# Residue replacements in an antibody Fv against a Lar family protein

The target is a restriction alleviation protein of the Lar family, or possibly one domain of it.

Target sequence: MTDEKAIEKMVYDQQQGWPLCPRCGERMPDKLTHGALSRHAKGVYICEACGTDEALRDWAGNVKPLSDWVLVRVYNGDLRR

Starting Fv, with heavy (H:) and light (L:) chains each numbered sequentially: VH: QVQLQESGPGLVKPSETLSLTCTVSGFSVSEYDVHWVRQAPGKGLEWLGVIHKDGDKEYNTPFTSRLTISVDTSKNQFSLKLSSVTAADTAVYYCARADRMTLAHWGQGTLVTVSS VL: EIVLTQSPDFQSVTPKEKVTITCRASQSVLGLLHWYQQKPDQSPKLLIKHADELASGIPSRFSGSGSGTDFTLTINSLEAEDAATYYCQQFIITPWTFGQGTKLEIK

Here is the predicted structure of the unmutated complex.
């Protein structure tokens, strides 16, 4: 699926109660707004650790592609890769 | 306050279409995903499909050619149709509302027997 | 499709004993697993959500644990009213699937 469709689905799933960080798979805070807003997936919340990693990777010029995000791998049926 | 109730004929002949209605109260059909689950007598639970609050639908693989799930917003009702039934489709049929991806509210179920 | 395999299929237990039921997934479901209780002629009732969170109104003798592929439901001190069939259910991907069930009876 395209990045745009994956982002739309992540926003929907978070609204529906998906309880895990879509980037790393760790538990999200009870309130989504207590996490971090992703710089690379518009409207998607991620955990604080992933927010920090995004900032560090942006600084280093090494953005994590959406295809490596846990929830995108779930959507594509590939948790092992 | 939140209630779901399945209704329909209890007996359906082989090769015909099973048709059920889920009447809900305490919420609008456009606010939550609703799932259908069935249970053959003495057997486990089998997920049939979901209609999402945005109208999108997903069906379990064995049922994609025979199953139709729909909603009537004016009647606050969900519907299930299963065509070409056999004795293997004899089961108690449930509708259930998902709250945050959790099936917390179930109807009482309705038994449908497929028999000549 | 993710297959959930419960163990045991059936257990006859004495009141006040500790009961453990397991659920194994054919692939990781992370922590996205629920437990349901179903008594004869009744609808399933939500018992544990997200592997380890007690549902509203459920007695504290029930608890859940696990992540990835291996999950456990525990009843610390069994009561007569706990005689039922228990199902695990994954919600990580559609089709959502249930375990085959574990029936508990009272001796």
């Amino acid at each position: 699926m395209t990045d745009e469709k994956a982002i739309e689905k992540m926003v929907y799933d978070q609204q529906q109660g998906w309880p895990l960080c879509p980037r790393c798979g760790e538990r999200m805070p009870d309130k989504l707004t207590h996490g971090a807003l992703s710089r690379h997936a518009k409207g998607v919340y991620i955990c604080e650790a992933c927010g920090t990693d995004e900032a560090l990777r942006d600084w280093a010029g090494n953005v994590k592609p959406l295809s490596d995000w846990v929830l995108v791998r779930v959507y594509n049926g590939d948790l092992r890769r | 306050q939140v209630q779901l109730q399945e209704s329909g004929p209890g007996l359906v002949k082989p090769s015909e279409t099973l048709s059920l209605t889920c009447t809900v109260s305490g919420f609008s059909v456009s606010e939550y995903d609703v799932h259908w689950v069935r249970q053959a007598p003495g057997k486990g639970l089998e997920w049939l499909g979901v209609i999402h609050k945005d109208g999108d639908k997903e069906y379990n693989t064995p049922f994609t050619s025979r199953l139709t799930i729909s909603v009537d917003t004016s009647k606050n009702q969900f519907s299930l149709k299963l065509s070409s039934v056999t004795a293997a489709d004899t089961a108690v049929y449930y509708c259930a509302r998902a709250d945050r991806m959790t099936l917390a509210h179930w109807g009482q179920g309705t038994l449908v027997t497929v028999s000549s | 499709e993710i297959v959930l395999t419960q163990s045991p299929d059936f257990q006859s237990v004495t009141p006040k004993e500790k009961v453990t039921i397991t659920c194994r997934a054919s692939q990781s479901v992370l922590g996205l697993l629920h437990w349901y209780q179903q008594k004869p002629d009744q609808s399933p009732k939500l018992l544990i959500k997200h592997a380890d969170e007690l549902a509203s109104g459920i007695p504290s003798r029930f608890s859940g644990s696990g992540s990835g592929t291996d999950f456990t439901l525990t009843i610390n001190s069994l009561e007569a009213e706990d005689a039922a069939t228990y199902y695990c259910q994954q919600f990580i991907i559609t089709p959502w699937t249930f375990g085959q069930g574990t029936k508990l009876e009272i001796k």

All structures and outcomes here come from computational predictions of the interface, not from measurements.

## Mutant 1: L:Ile92Val

L:Ile92, in CDR-L3, rests against target Val74, and valine shortens it by one carbon. The modelled interface deteriorates. Valine still reaches Val74, but H:Lys53 loses its hydrogen bond to target Gln16. The smaller side chain may fill this hydrophobic site less well.

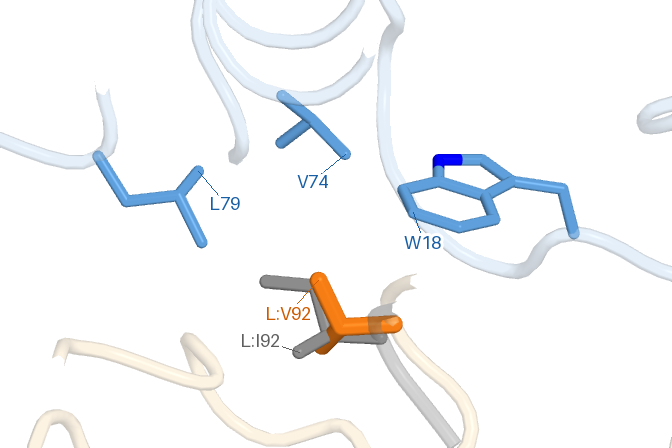
L:Ile92Val near Trp18, Val74 and Leu79, with the old side chain gray, the new one orange and target residues blue. Dashes in these pictures mark polar contacts in a single prediction; the discussion ignores those that don't recur across predictions.

## Mutant 2: H:Met101Val, L:Ser28Phe and L:Leu32Tyr

H:Met101, in CDR-H3, lies against target Gln16 and Trp18 and shares a backbone-to-backbone hydrogen bond with Gln16. In CDR-L1, L:Ser28 grazes target Leu79, while L:Leu32 covers target Trp18, Pro19 and Leu20.

This mutant is predicted to bind far worse than the starting design, and no reliable complex emerges. Lost methionine packing or crowding by the new rings could be responsible.

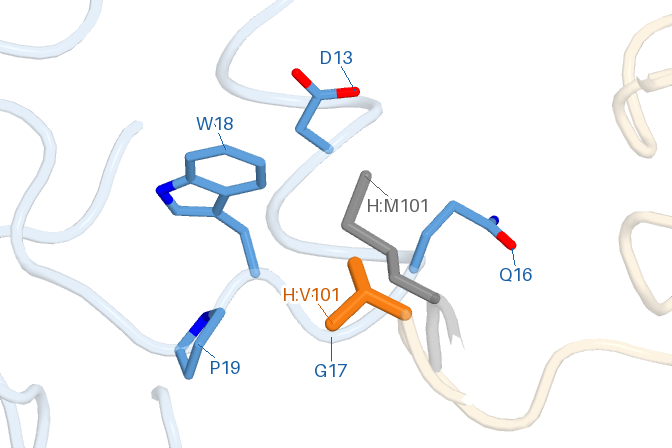
H:Met101Val beside target Gln16, Gly17 and Trp18.

## Mutant 3: H:Asp54Tyr, L:Leu32Pro and L:Ile92Ser

H:Asp54, in CDR-H2, only brushes target Tyr12, whereas L:Leu32 and L:Ile92 supply hydrophobic contacts around target Pro19 and Val74. The combination is predicted to be strongly deleterious, leaving the binding geometry uncertain. Proline may distort CDR-L1, and serine gives up nonpolar surface, but their effects cannot be separated.

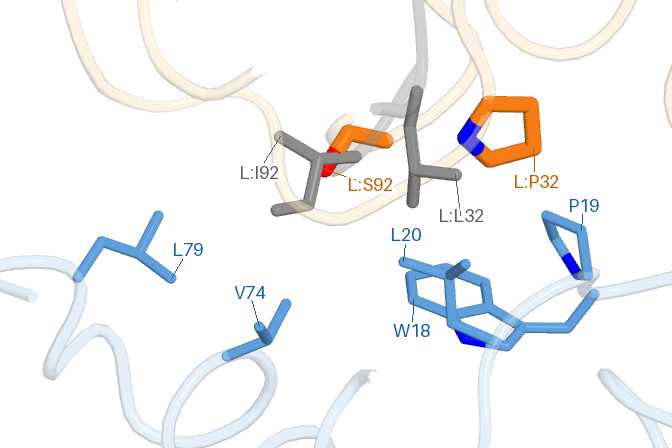
L:Leu32Pro and L:Ile92Ser with target Trp18, Pro19, Leu20 and Val74.

## Mutant 4: H:Arg100His

Histidine replaces the CDR-H3 arginine that lies against target Gly17. Predicted binding is worse.

The histidine keeps that contact and adds a backbone hydrogen bond to target Gln16. L:Glu53 gains a salt bridge to target Arg27, and H:Lys53 trades its Gln16 bond for a backbone hydrogen bond with target Tyr12. These contacts do not explain the decline.

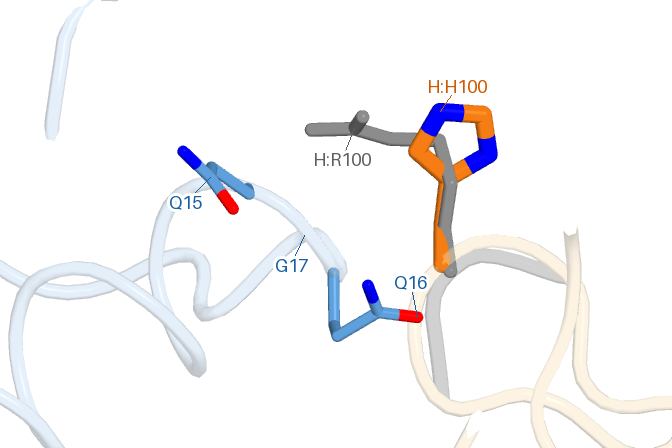
H:Arg100His near target Gln15, Gln16 and Gly17.

## Mutant 5: L:Leu32Tyr

Tyrosine is now the sole replacement, at the leucine covering target Trp18, Pro19 and Leu20. The modelled interface deteriorates sharply, and the Fv cannot be placed reliably. The ring is probably too bulky here. This replacement alone could account for mutant 2, although that does not show the other two to be harmless.

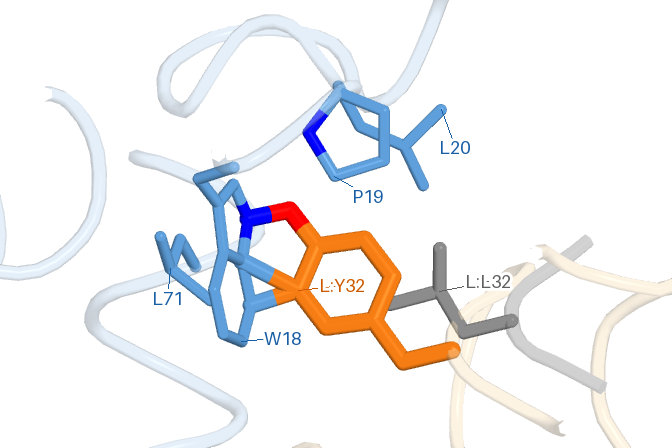
L:Leu32Tyr with target Trp18, Pro19, Leu20 and Leu71.

## Mutant 6: L:Ile93Met

L:Ile93, a CDR-L3 residue in glancing contact with target Val74, becomes methionine. The change is predicted to be neutral and is not kept. Methionine finds no lasting target contact, suggesting that this position contributes little.

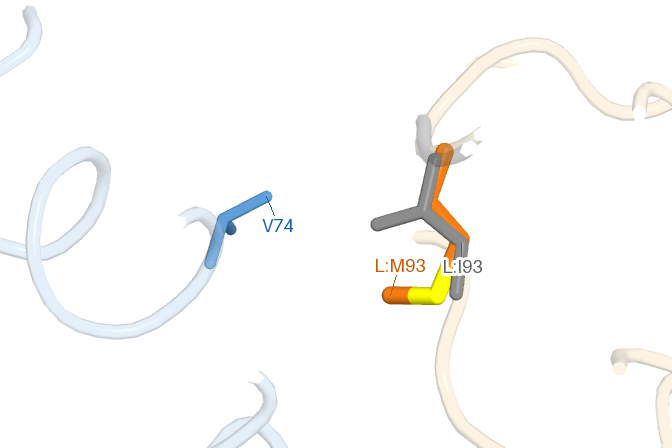
L:Ile93Met beside target Val74.

## Mutant 7: L:Leu32Ile, L:His50Phe and L:Ile92Leu

L:Leu32 and the CDR-L2 residue L:His50 both meet target Pro19, while L:Ile92 meets target Val74. With all three replaced, the Fv is predicted to bind far worse and has no dependable bound arrangement. Isoleucine branches closer to the backbone than leucine and may fit poorly, while phenylalanine lacks histidine's hydrogen-bonding atoms. Neither idea is tested alone.

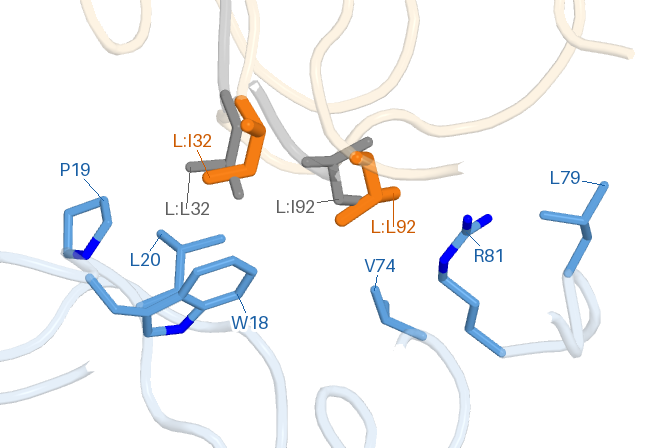
L:Leu32Ile and L:Ile92Leu near target Trp18, Pro19, Leu20 and Val74.

## Mutant 8: L:Leu32Arg

A long, charged side chain replaces the leucine facing target Trp18, Pro19 and Leu20. The predicted effect is severely deleterious, with no trustworthy model of the complex. Arginine probably needs too much room, and burying its charge against nonpolar residues would be costly.

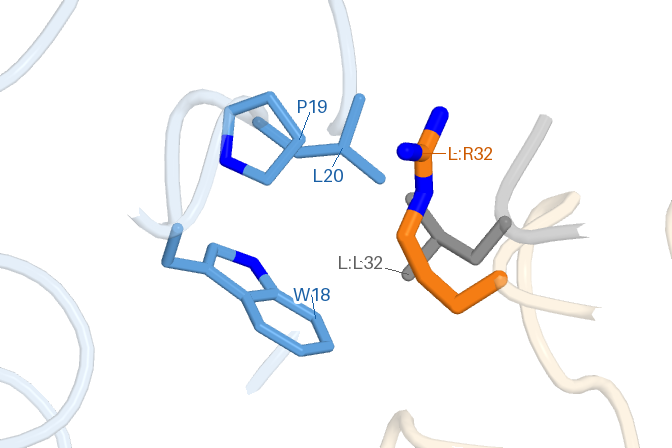
L:Leu32Arg with target Trp18, Pro19 and Leu20.

## Mutant 9: H:His52Met, H:Arg100Tyr and L:Leu30Phe

H:His52, in CDR-H2, skims target Tyr12. H:Arg100 contacts target Gly17, and L:Leu30, in CDR-L1, leans on target Leu20. Replacing them together makes the modelled interface deteriorate.

The methionine and H:Asp54 now press against Tyr12, the tyrosine retains Gly17, and the phenylalanine reaches target Val70 as well as Leu20. H:Lys53 shifts its hydrogen bonding from target Gln16 to Tyr12. The added contacts do not yield a better fit, and the cause is unclear.

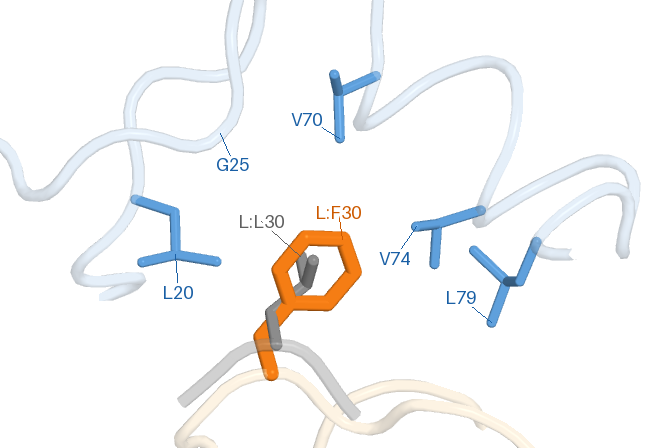
L:Leu30Phe near target Leu20, Val70 and Val74.

## Mutant 10: L:Ala51Val

Valine enlarges a CDR-L2 alanine that has no consistent target contact. Predicted binding is about the same, so the starting design remains the best design so far.

Valine also stays clear of the target, and the salt bridge to target Arg27 passes from L:Asp52 to L:Glu53, perhaps an even exchange. The bond between H:Lys53 and target Gln16 disappears here too, so its loss alone probably does not explain the earlier declines.

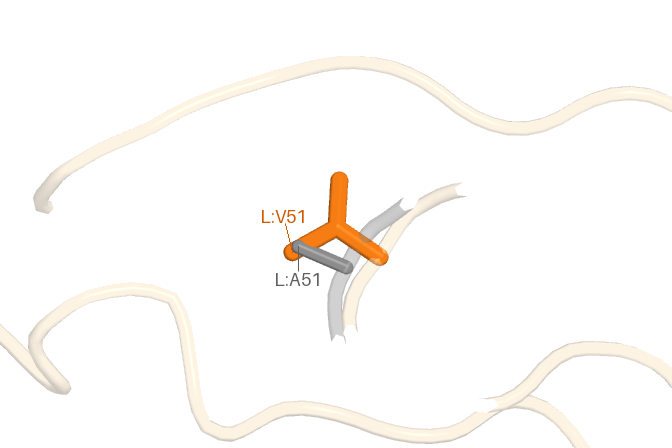
L:Ala51Val, with no target residue close enough to draw.

## Mutant 11: H:Ala104Asp

This replacement puts a negative charge at a CDR-H3 position with no stable target contact. It is predicted to be deleterious.

Aspartate finds no target partner either. The light chain gains contacts with target Trp18, Val70 and Leu79, but H:Lys53 and H:Met101 both lose their hydrogen bonds to target Gln16. The charge may act indirectly, by shifting CDR-H3.

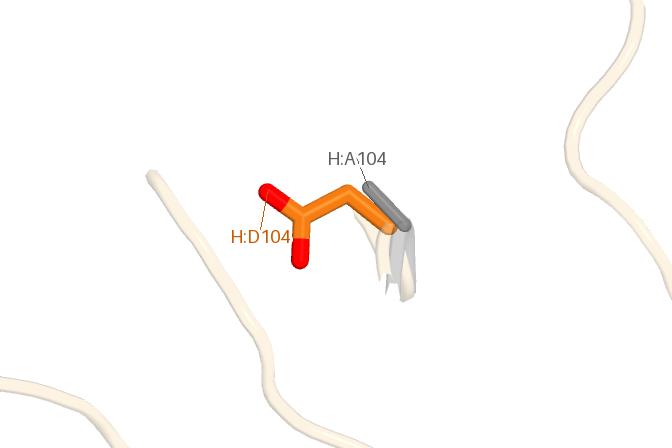
H:Ala104Asp, with the old binder overlaid on the new pose and no target residue near enough to draw.

## Mutant 12: H:Asp54Asn

The aspartate at the edge of target Tyr12 becomes its uncharged counterpart. The modelled interface improves, making this the best design so far. H:Asn54 settles against Tyr12, plausibly because an amide is easier than a carboxylate to draw out of water beside an aromatic ring.

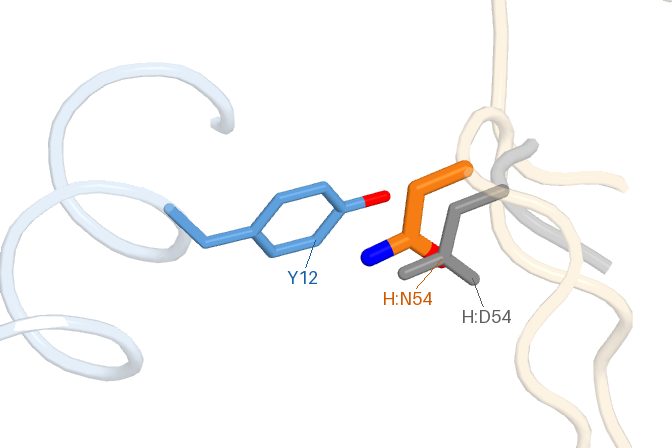
H:Asp54Asn beside target Tyr12.

## Mutant 13: H:Ala98Leu

With H:Asn54 retained, leucine replaces a CDR-H3 alanine that does not steadily touch the target. This mutant is predicted to bind better and is carried forward.

Leucine only just reaches target Gln16, while H:Asn54 and H:Arg100 lose their packing against target Tyr12 and Gly17, respectively. Direct contacts do not explain the gain, though leucine might support the shape of the loop.

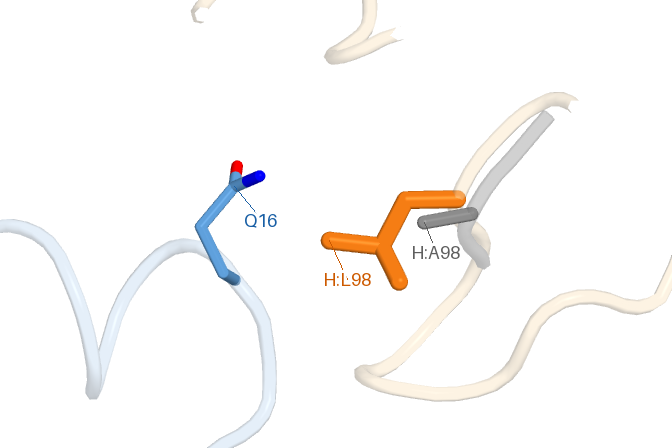
H:Ala98Leu near target Gln16.

## Mutant 14: H:His52Asn

The histidine that skims target Tyr12 gives way to a smaller polar residue. Against the best design so far, this is predicted to be neutral, and histidine stays. Asparagine sits more closely against Tyr12, but the contact apparently adds little.

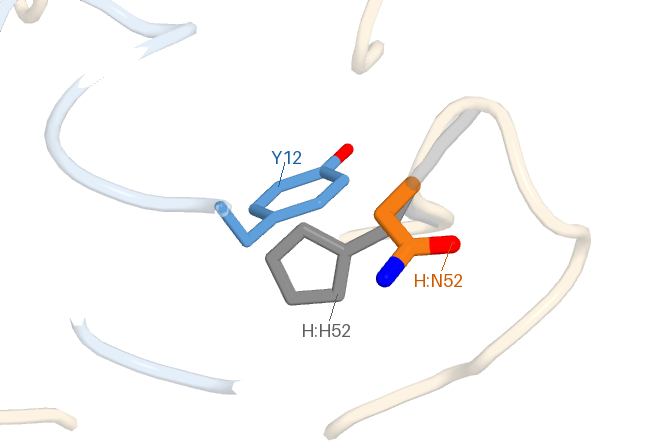
H:His52Asn beside target Tyr12.

## Mutant 15: H:His52Trp, H:Lys53Ile and L:Phe91Trp

H:His52 borders target Tyr12, and its CDR-H2 neighbour H:Lys53 now lies against that tyrosine and makes a backbone hydrogen bond with it. L:Phe91, in CDR-L3, rests on target Pro19.

The modelled interface deteriorates greatly, leaving no credible placement of the Fv. Two tryptophans may overcrowd these sites, although losing the lysine could also matter.

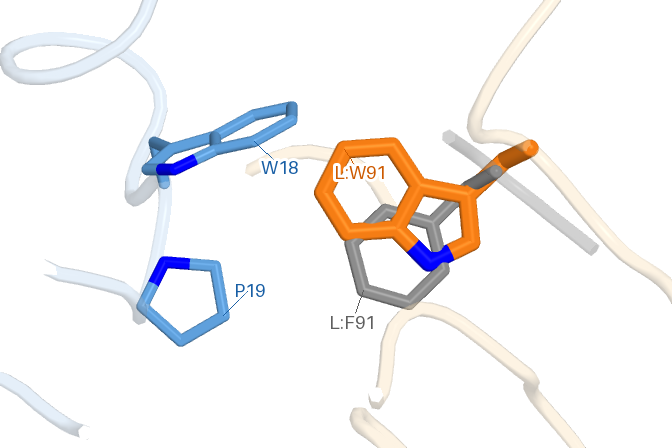
L:Phe91Trp with target Trp18 and Pro19.

## Mutant 16: H:His52Asn, L:Leu32Ala and L:Ile92Leu

Asparagine again replaces the histidine near target Tyr12. Alanine trims the leucine covering target Trp18, Pro19 and Leu20, and leucine replaces the isoleucine on target Val74. Together they are predicted to be beneficial, and all three enter the best design so far.

H:Asn52 contacts Tyr12, and L:Ala32 merely grazes Leu20. L:Leu92 keeps Val74 and reaches Trp18, which L:Phe91 now also touches. L:His50 gains packing and a hydrogen bond with target Arg27. Alanine may make room for its neighbours to close in, consistent with the results for tyrosine and arginine, but its effect is not isolated from that of L:Leu92.

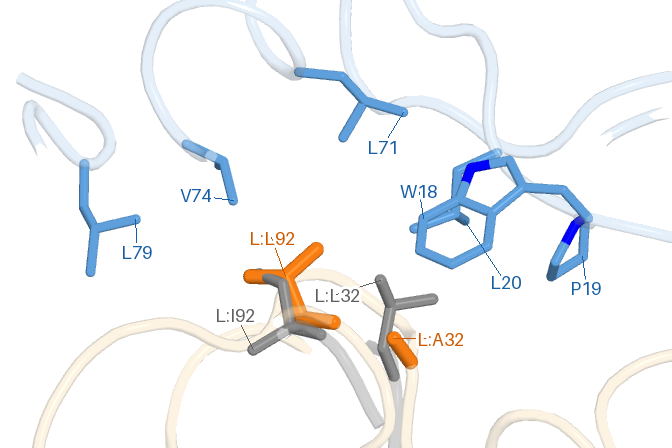
L:Ile92Leu and L:Leu32Ala near target Trp18, Pro19, Leu20 and Val74.

## Mutant 17: H:Asn52His

The asparagine against target Tyr12 reverts to histidine. The modelled interface is essentially unchanged in quality, so asparagine stays. Histidine also rests against Tyr12, and the result suggests that the preceding gain comes from one or both light-chain replacements.

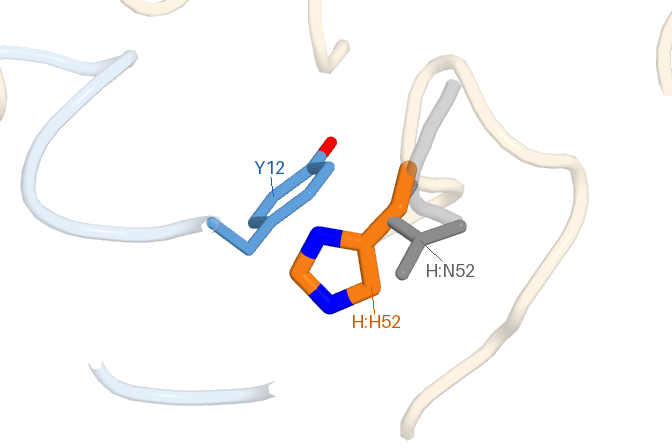
H:Asn52His beside target Tyr12.

## The final design

Mutant 16 is the best overall, carrying H:His52Asn, H:Asp54Asn, H:Ala98Leu, L:Leu32Ala and L:Ile92Leu. Its interface is modelled with confidence, and it is predicted to bind far better than the starting Fv.

Final sequence: VH: QVQLQESGPGLVKPSETLSLTCTVSGFSVSEYDVHWVRQAPGKGLEWLGVINKNGDKEYNTPFTSRLTISVDTSKNQFSLKLSSVTAADTAVYYCARLDRMTLAHWGQGTLVTVSS VL: EIVLTQSPDFQSVTPKEKVTITCRASQSVLGALHWYQQKPDQSPKLLIKHADELASGIPSRFSGSGSGTDFTLTINSLEAEDAATYYCQQFLITPWTFGQGTKLEIK

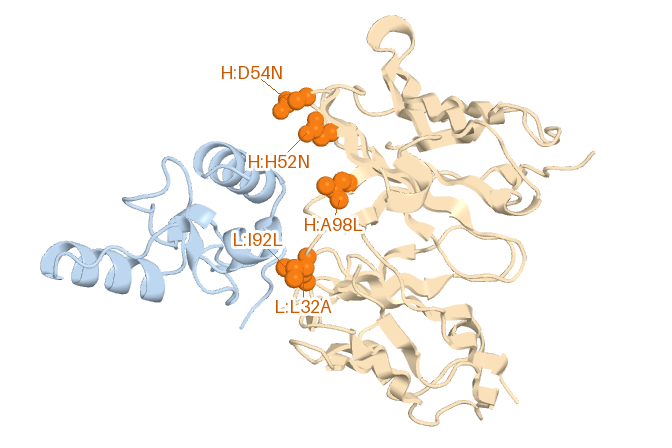
The final complex, with the target pale blue, the binder pale orange and side chains that differ from the start as orange spheres.

## What this target wants from a binder

The predictions favor closely fitted hydrophobic side chains around target Trp18, Pro19, Leu20 and Val74, supplied mainly by H:Met101, L:Leu30, L:Phe91 and L:Leu92. They also favor a small alanine at L:32 paired with leucine at L:92, an uncharged amide at H:54 and leucine at H:98.

Polar contacts complete the modelled interface. H:Asp33 hydrogen-bonds to target Tyr12 and Gln16, with further backbone bonds linking H:Lys53 to Tyr12 and H:Met101 to Gln16. Target Arg27 is held by L:His50 and the acidic pair L:Asp52 and L:Glu53. Either histidine or asparagine suits H:52.

The predictions most clearly disfavor tyrosine or arginine at L:32, and also count against valine at L:92, histidine at H:100 and aspartate at H:104. Every mutant that introduces several aromatic side chains fares worse, so fit appears to matter more than added bulk.